# Side-chain replacements in a minibinder against a Roadblock/LAMTOR2 protein

The target is a bacterial Roadblock/LAMTOR2 domain-containing protein.

Target sequence: MKKESHKMCDITNMKEDKVELDTILEGLKDELPEFVAAAIAGSDGLTISTLTKDSSVDMSMVGAEFASIVSMVSKAGREINAGKLHSSIFSTDNYHILTSQVGETPFFQIICLRSDGNIGKARYLMGKTEARIKEAIL

Starting binder sequence: SVEELKEELLTESWLRLTRTKIKMIDEDTNDPDLVRDVLMHKRFISIVENTDDLSTLMRVKAELQQ

Predicted starting complex, target first:
Amino acid sequence: MKKESHKMCDITNMKEDKVELDTILEGLKDELPEFVAAAIAGSDGLTISTLTKDSSVDMSMVGAEFASIVSMVSKAGREINAGKLHSSIFSTDNYHILTSQVGETPFFQIICLRSDGNIGKARYLMGKTEARIKEAIL
Amino acid sequence: SVEELKEELLTESWLRLTRTKIKMIDEDTNDPDLVRDVLMHKRFISIVENTDDLSTLMRVKAELQQ
């Protein structure tokens, strides 16, 4: 009885997992000087964690829009046998917007950097945080 | 295909699991019905990850449609 899932299924553990997701995003902000915002979003378009340094970027809207974009790219990739989508980079005049899939889950990370930001470092950090994110979502 | 069915079931199970957890956090509750739902969807993820048996996968699908 007390060996069963007491830690895995109570609200204290769930709150700790939510704090871990938020902590991961704080770490991205701290490591990336040109950081604008980040989120963890599901394929349904809803964000489960978000951090915004620049309030001009609405990560709830970005999460919803990029869930649709990721779905469309995945569909197009299947048509040419490209395999599963792992990551993307969209570069605009003001921003780089990066996505990275969280393993075999329907969740993905989004990082928004200013256009002079270090894409390579952001990709590296997203790769390093993937397992921690998956563990916290479970 | 079996692979497409597994992807569908994993996606649905993960999303429901996460939404139930968020609801529990937002309401600050250990409601036993919500805890049961969390455990149920974790079980579905485990089943779907560990089998290619169509009959078993169709049972999970039927339960998700309830």

Every structure here is predicted, and every verdict on binding is computed from those structures rather than measured.

## 1. What does M24F do in the binder's first helix?

This replacement is predicted to be severely damaging. The binder's M24 rests against target M14, and the phenylalanine keeps that contact while also reaching target I11. However, the binder's loop residue N30 loses its contacts with target D10 and I11, including a hydrogen bond to the I11 backbone.

The rigid ring may displace the loop where a flexible methionine does not. Gains elsewhere, including a salt bridge from binder K21 to target D17, do not compensate, and the starting design remains the running best.

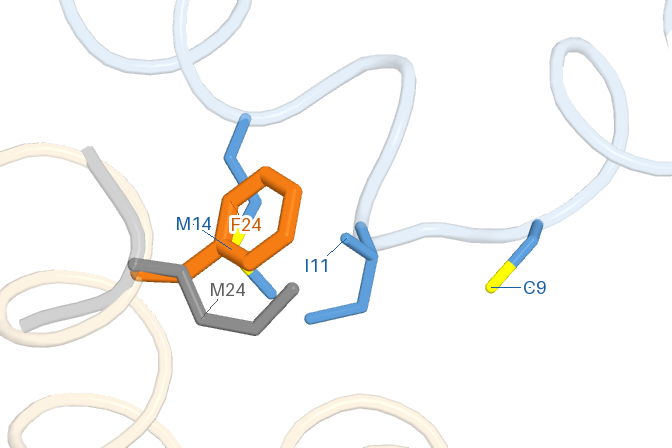
M24F is shown near target C9, I11 and M14, with the old side chain gray, the new one orange and target residues blue. Throughout, dashed lines are the polar contacts of just the one model drawn; only those that persist from model to model count as bonds in the text.

## 2. How does the binder fare with K21T and N30Q together?

The pair is predicted to be damaging. In the first helix, binder K21 hydrogen-bonds to the backbone of target I137 and L138, whereas the shorter threonine keeps only the contact with target M14. In the loop, glutamine still touches target I11 but gives up the asparagine's backbone hydrogen bond and its contact with target D10. Both positions lose hydrogen bonds, so neither can be assigned the blame alone.

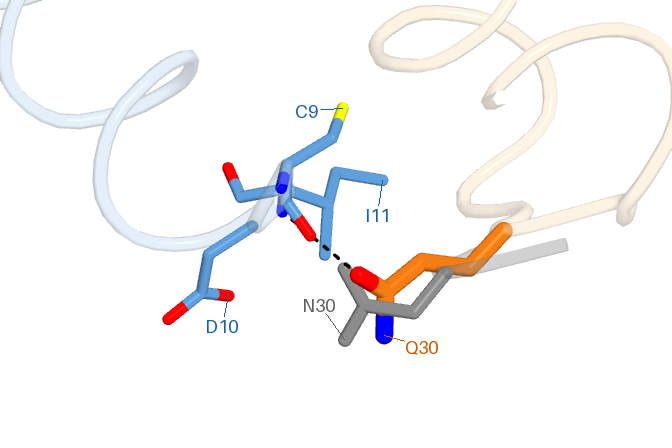
N30Q is shown with target C9, D10 and I11.

## 3. What follows from K42L in the second helix?

The prediction is that K42L is damaging. The lysine only grazes target L138, and the leucine makes similarly faint contact with target C9. Elsewhere, binder D28 gains a contact with target I11, but binder K21 loses its hydrogen bond to the target's I137 backbone. That indirect loss may explain the cost better than anything position 42 touches itself.

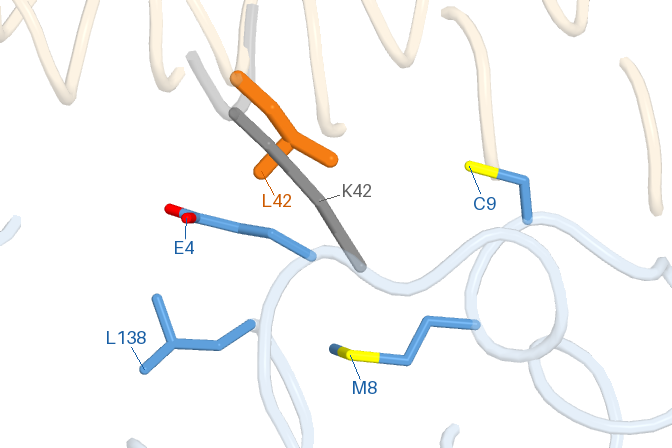
K42L appears alongside target E4, M8, C9 and L138.

## 4. What happens when I22K adds a charge to the first helix?

I22K is predicted to be advantageous, and this design becomes the running best. The isoleucine lies against target I48, while the lysine finds no stable partner, and binder T18 also loses touch with that target residue.

The benefit seems to come through the neighbouring binder K21, which gains a salt bridge to target D17 and a hydrogen bond to the target's A136 backbone. Giving up a hydrophobic contact may let the helix settle where these polar bonds can form.

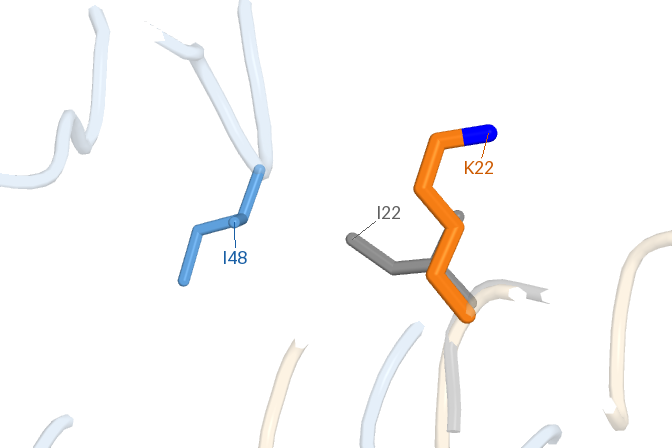
I22K is shown with target I48.

## 5. How do two aromatic replacements, K21F and I25Y, affect the design?

Together they are predicted to be highly damaging. In the running best, binder K21 bonds to target D17 and the backbone of A136, I137 and L138, while binder I25, a helical turn away, contacts target I11 and M14. The new design cannot be placed reliably on the target, so its contacts are unknown. Phenylalanine cannot supply the lysine's polar bonds, which is a plausible cause, though the bulky tyrosine may contribute.

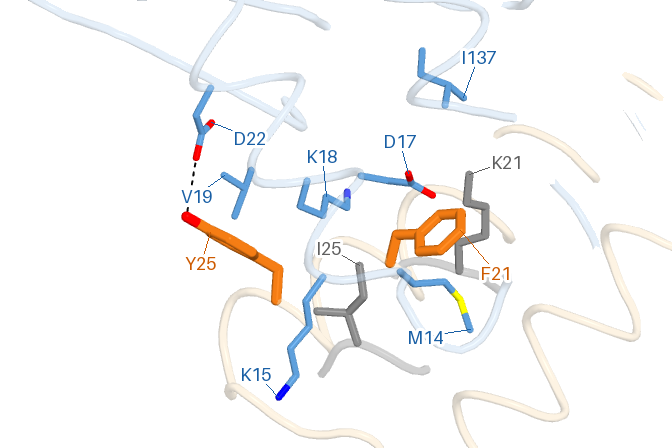
K21F and I25Y are shown among target residues including M14, K15, D17, K18 and I137.

## 6. What does K21W do on its own?

It is predicted to be severely damaging. Tryptophan spreads over target M14, D17, K18 and I48, but the lysine's salt bridge and backbone hydrogen bonds all disappear. A new salt bridge between binder E7 and target K84 does not rescue the design. As a lone replacement, K21W suggests that this site values a well-placed charged amine above broad packing.

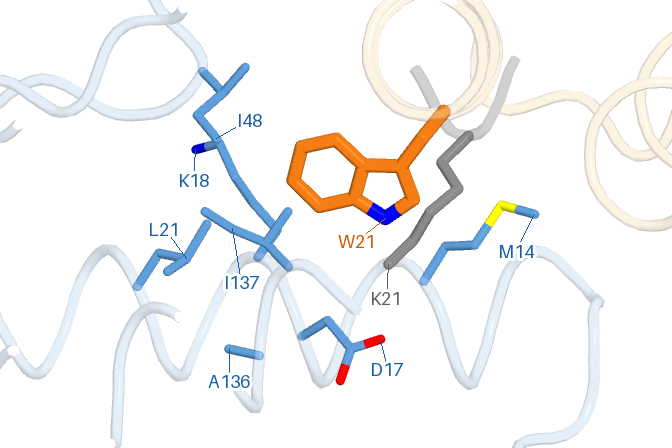
K21W is shown with target residues including M14, D17, K18 and I48.

## 7. What is the effect of pairing L17M with K21A?

This combination is predicted to be strongly damaging. At position 17 of the first helix, methionine touches target L138 just as leucine does. Alanine at 21 stays against target M14 but has none of the lysine's polar bonds, and binder W14 loses contact with target K134. Removing the lysine is the likelier cause, given design 6, although the two replacements are not separated here.

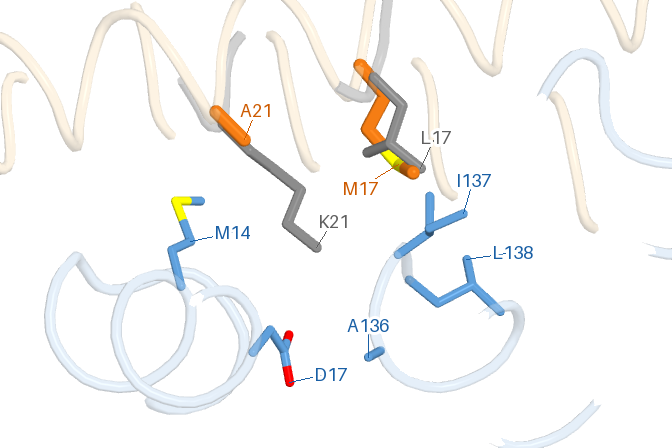
K21A and L17M appear with target M14, D17, A136, I137 and L138.

## 8. Does L15M in the first helix make a difference?

Yes, it is predicted to be damaging. Leucine and methionine both sit against target D44, P106 and F107, so the contacts do not explain the result. One possibility is that the branched, less flexible leucine suits the shape of this patch better.

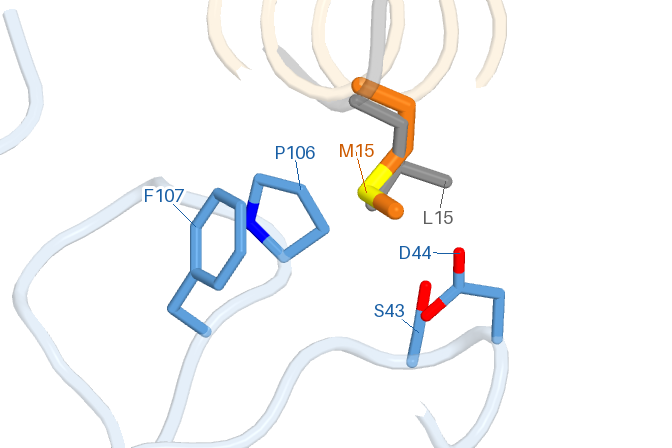
L15M is shown beside target S43, D44, P106 and F107.

## 9. What comes of shortening a side chain with R19A?

The replacement is predicted to be tolerated, leaving the design about level with the running best. Binder R19, in the first helix, forms a salt bridge with target D44, while alanine has no lasting contact. The bridge apparently adds little, as is common when water competes for both charges. The running best keeps its arginine.

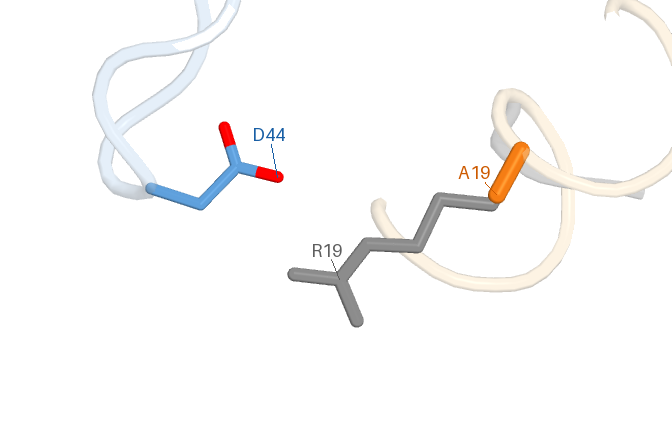
R19A is shown with target D44.

## 10. How do L15F and R19K perform together?

The predicted effect is damaging. Lysine preserves the salt bridge to target D44. Phenylalanine keeps the leucine's contacts with target D44, P106 and F107 and extends to G42 and S43. Since no partner is lost, the contacts offer no clear explanation. The larger ring may fit awkwardly, but its effect cannot be separated from the lysine's.

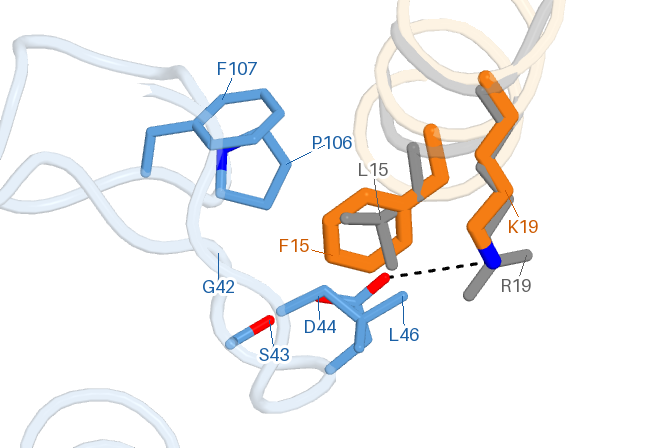
L15F and R19K appear among target G42, S43, D44, L46, P106 and F107.

## 11. What if R19D reverses the charge?

R19D is predicted to be severely damaging. The arginine that pairs with target D44 becomes an acid, and no dependable bound arrangement emerges. Because alanine is tolerated here, losing the salt bridge is unlikely to be the whole cause. Repulsion between the two aspartates is a reasonable inference, perhaps compounded by aspartate's weak tendency to form helices.

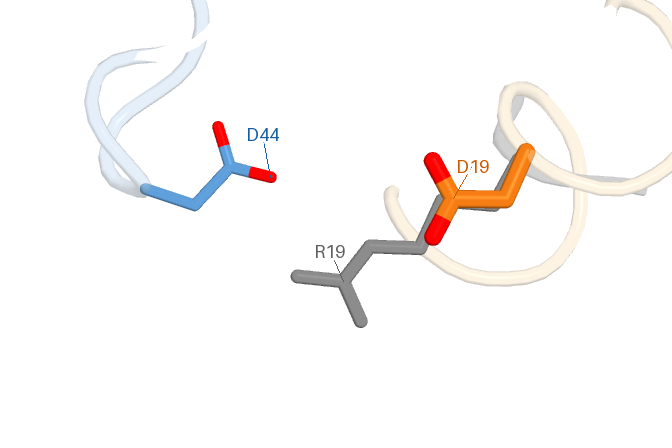
R19D is shown with target D44.

## 12. Where do N30F and V35I leave the design?

They are predicted to be very damaging. In the loop, phenylalanine touches target I11 and K15 but loses the asparagine's contact with target D10 and its hydrogen bond to the I11 backbone. In the second helix, position 35 switches from target C9 to I11. Binder K21 also loses its bond to target A136, and binder I25 its contact with target I11.

As in designs 1 and 2, a setback accompanies the loss of the loop's hydrogen bond, though none of these designs isolates that bond.

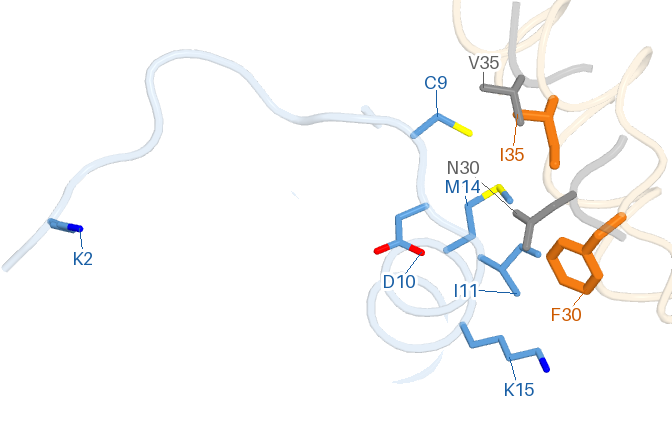
N30F and V35I are shown with target residues including C9, D10, I11 and K15.

## 13. What happens when L15F is combined with L10R?

This pair is predicted to be tolerated, and the running best is unchanged. Binder L10, in the first helix, only brushes target E104. Arginine forms a salt bridge with it, but also comes near the positive charge of target K84. Phenylalanine at 15 adds target S43 to the leucine's contacts. Gains and costs may cancel, so this design does not show that L15F is harmless alone.

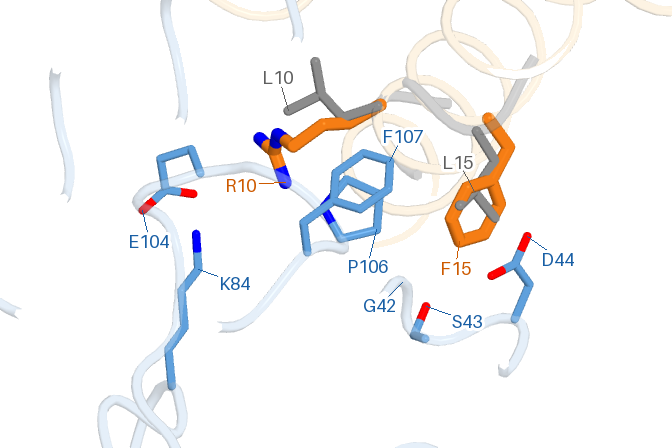
L15F and L10R appear with target residues including D44, K84, E104, P106 and F107.

## 14. How does L10M compare with the running best?

L10M is predicted to be tolerated, with no real change, and is not carried forward. Like leucine, methionine scarcely reaches target E104. The position seems to lie at the rim of the interface, where exchanging one nonpolar side chain for another matters little.

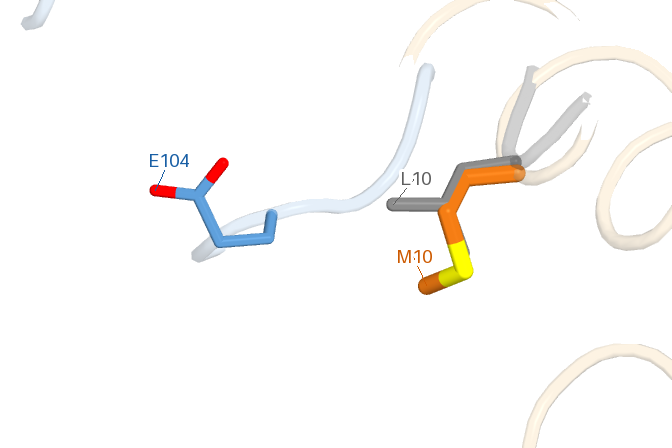
L10M is shown near target E104.

## 15. Does removing a charge with E7Q matter?

Apparently not: it is predicted to be tolerated, and the running best stays as it is. Early in the first helix, the glutamate makes only glancing contact with target R78, and the glutamine does the same with target K84. Neither seems engaged enough for its charge to count.

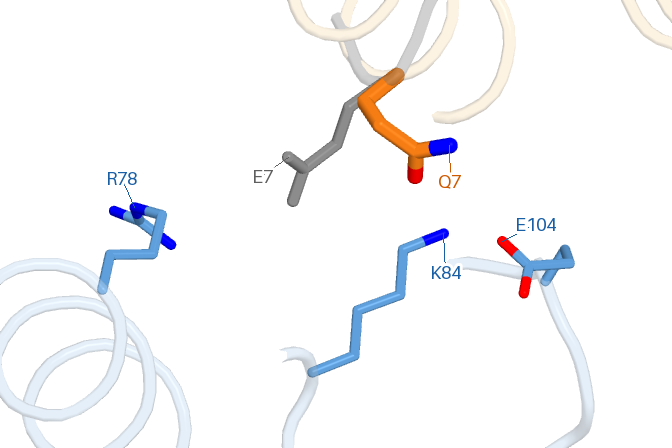
E7Q is shown with target R78, K84 and E104.

## 16. What does L39K do in the second helix?

The replacement is predicted to be advantageous and joins I22K in the running best. Lysine lies against target C9 as leucine does, and binder K42 now touches that cysteine too. A lysine's long hydrocarbon stem can pack while its charged tip stays in water, which may suit this spot. The contacts change so little that this explanation is tentative.

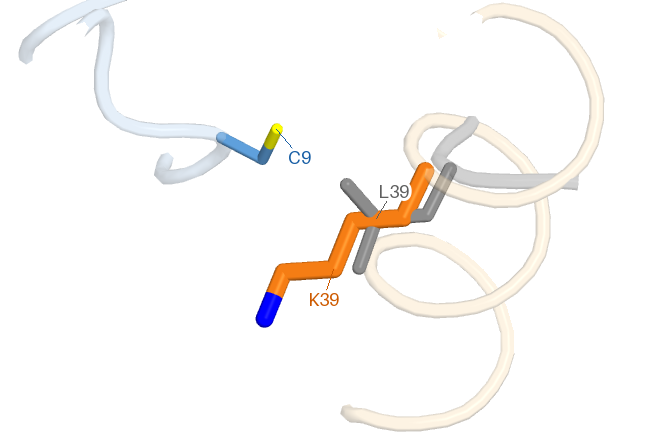
L39K is shown beside target C9.

## 17. What results from combining T18I and K42R?

The two are predicted to be advantageous, and both enter the running best. In the first helix, threonine at 18 touches only target F107, while isoleucine also reaches target I48 and I137, plausibly filling a hydrophobic patch.

In the second helix, arginine keeps the lysine's contact with target L138, exchanges target C9 for K7, and hydrogen-bonds to the backbone of target M8 and L138. Its broad tip thus links the two ends of the target chain, despite the nearby like charge of K7. Either replacement, or both, could account for the gain.

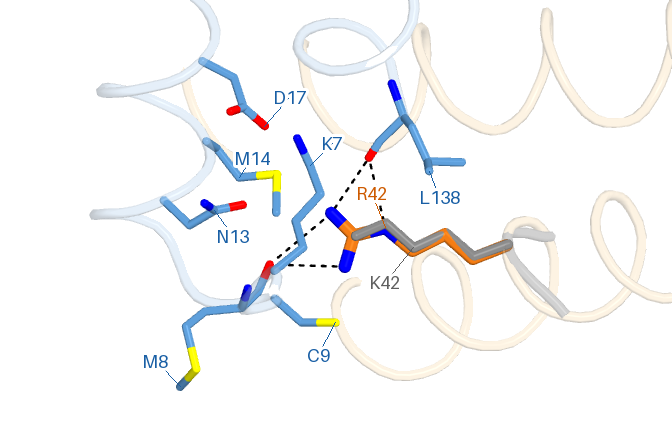
K42R is shown among target residues including K7, M8, C9 and L138.

## 18. How does the design respond to L15G with E49F?

These replacements are predicted to be severely damaging and are not kept. In the running best, binder L15 covers target D44, P106 and F107, and binder E49 in the second helix forms a salt bridge with target K134. The new design has no trustworthy placement on the target. Glycine removes a packing side chain and can loosen a helix, while phenylalanine cannot form a salt bridge, so either could be responsible.

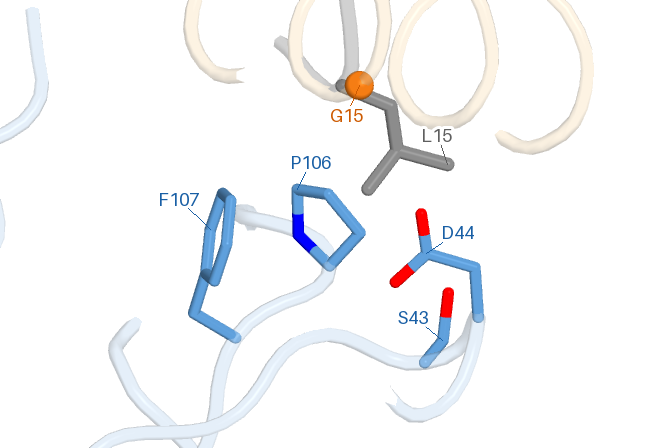
L15G is shown with target S43, D44, P106 and F107.

## Which design is best overall?

Design 17 is the overall best, carrying T18I, I22K, L39K and K42R. Together these are predicted to be strongly advantageous over the start, and the interface is modelled with confidence.

Final binder sequence: SVEELKEELLTESWLRLIRTKKKMIDEDTNDPDLVRDVKMHRRFISIVENTDDLSTLMRVKAELQQ

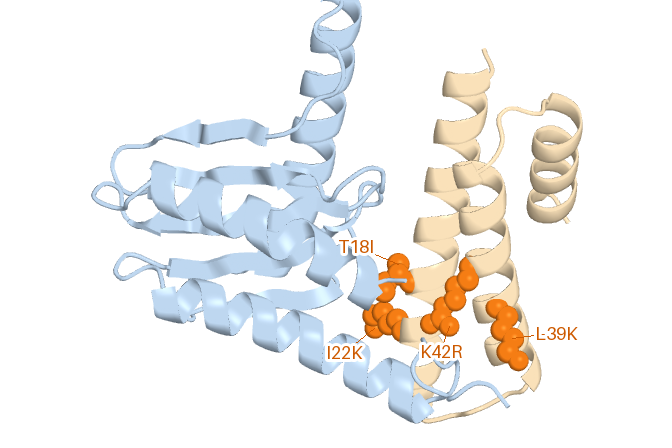
The whole final complex is shown with the target pale blue, the binder pale orange and the side chains that differ from the start as orange spheres.

## What does this target want from a binder?

The predictions favor a hydrophobic face on the first helix. Binder W14, L15, L17 and I18 cover a surface that includes target I48, P106, F107, I137 and L138. Leucine is the preferred residue among those tried at 15, and isoleucine at 18 is favored in combination with R42. W14 makes broad contact but is never replaced, so its importance is inferred.

They also favor polar side chains that reach the target's backbone. The clearest case is binder K21, which bonds to the end of the target chain and pairs with target D17; every design that replaces it fares worse. Binder N30 and R42 add backbone hydrogen bonds of their own. Lysine is preferred to the original nonpolar residue at binder positions 22 and 39, possibly through effects on its neighbours.

Binder positions 7 and 10 allow some variation, and 19 accepts alanine. The predictions argue against aspartate at 19, facing target D44, and against aromatic rings at 21 or 24. Rings at 25, 30 and 49 and glycine at 15 also call for caution, although that evidence comes only from paired replacements.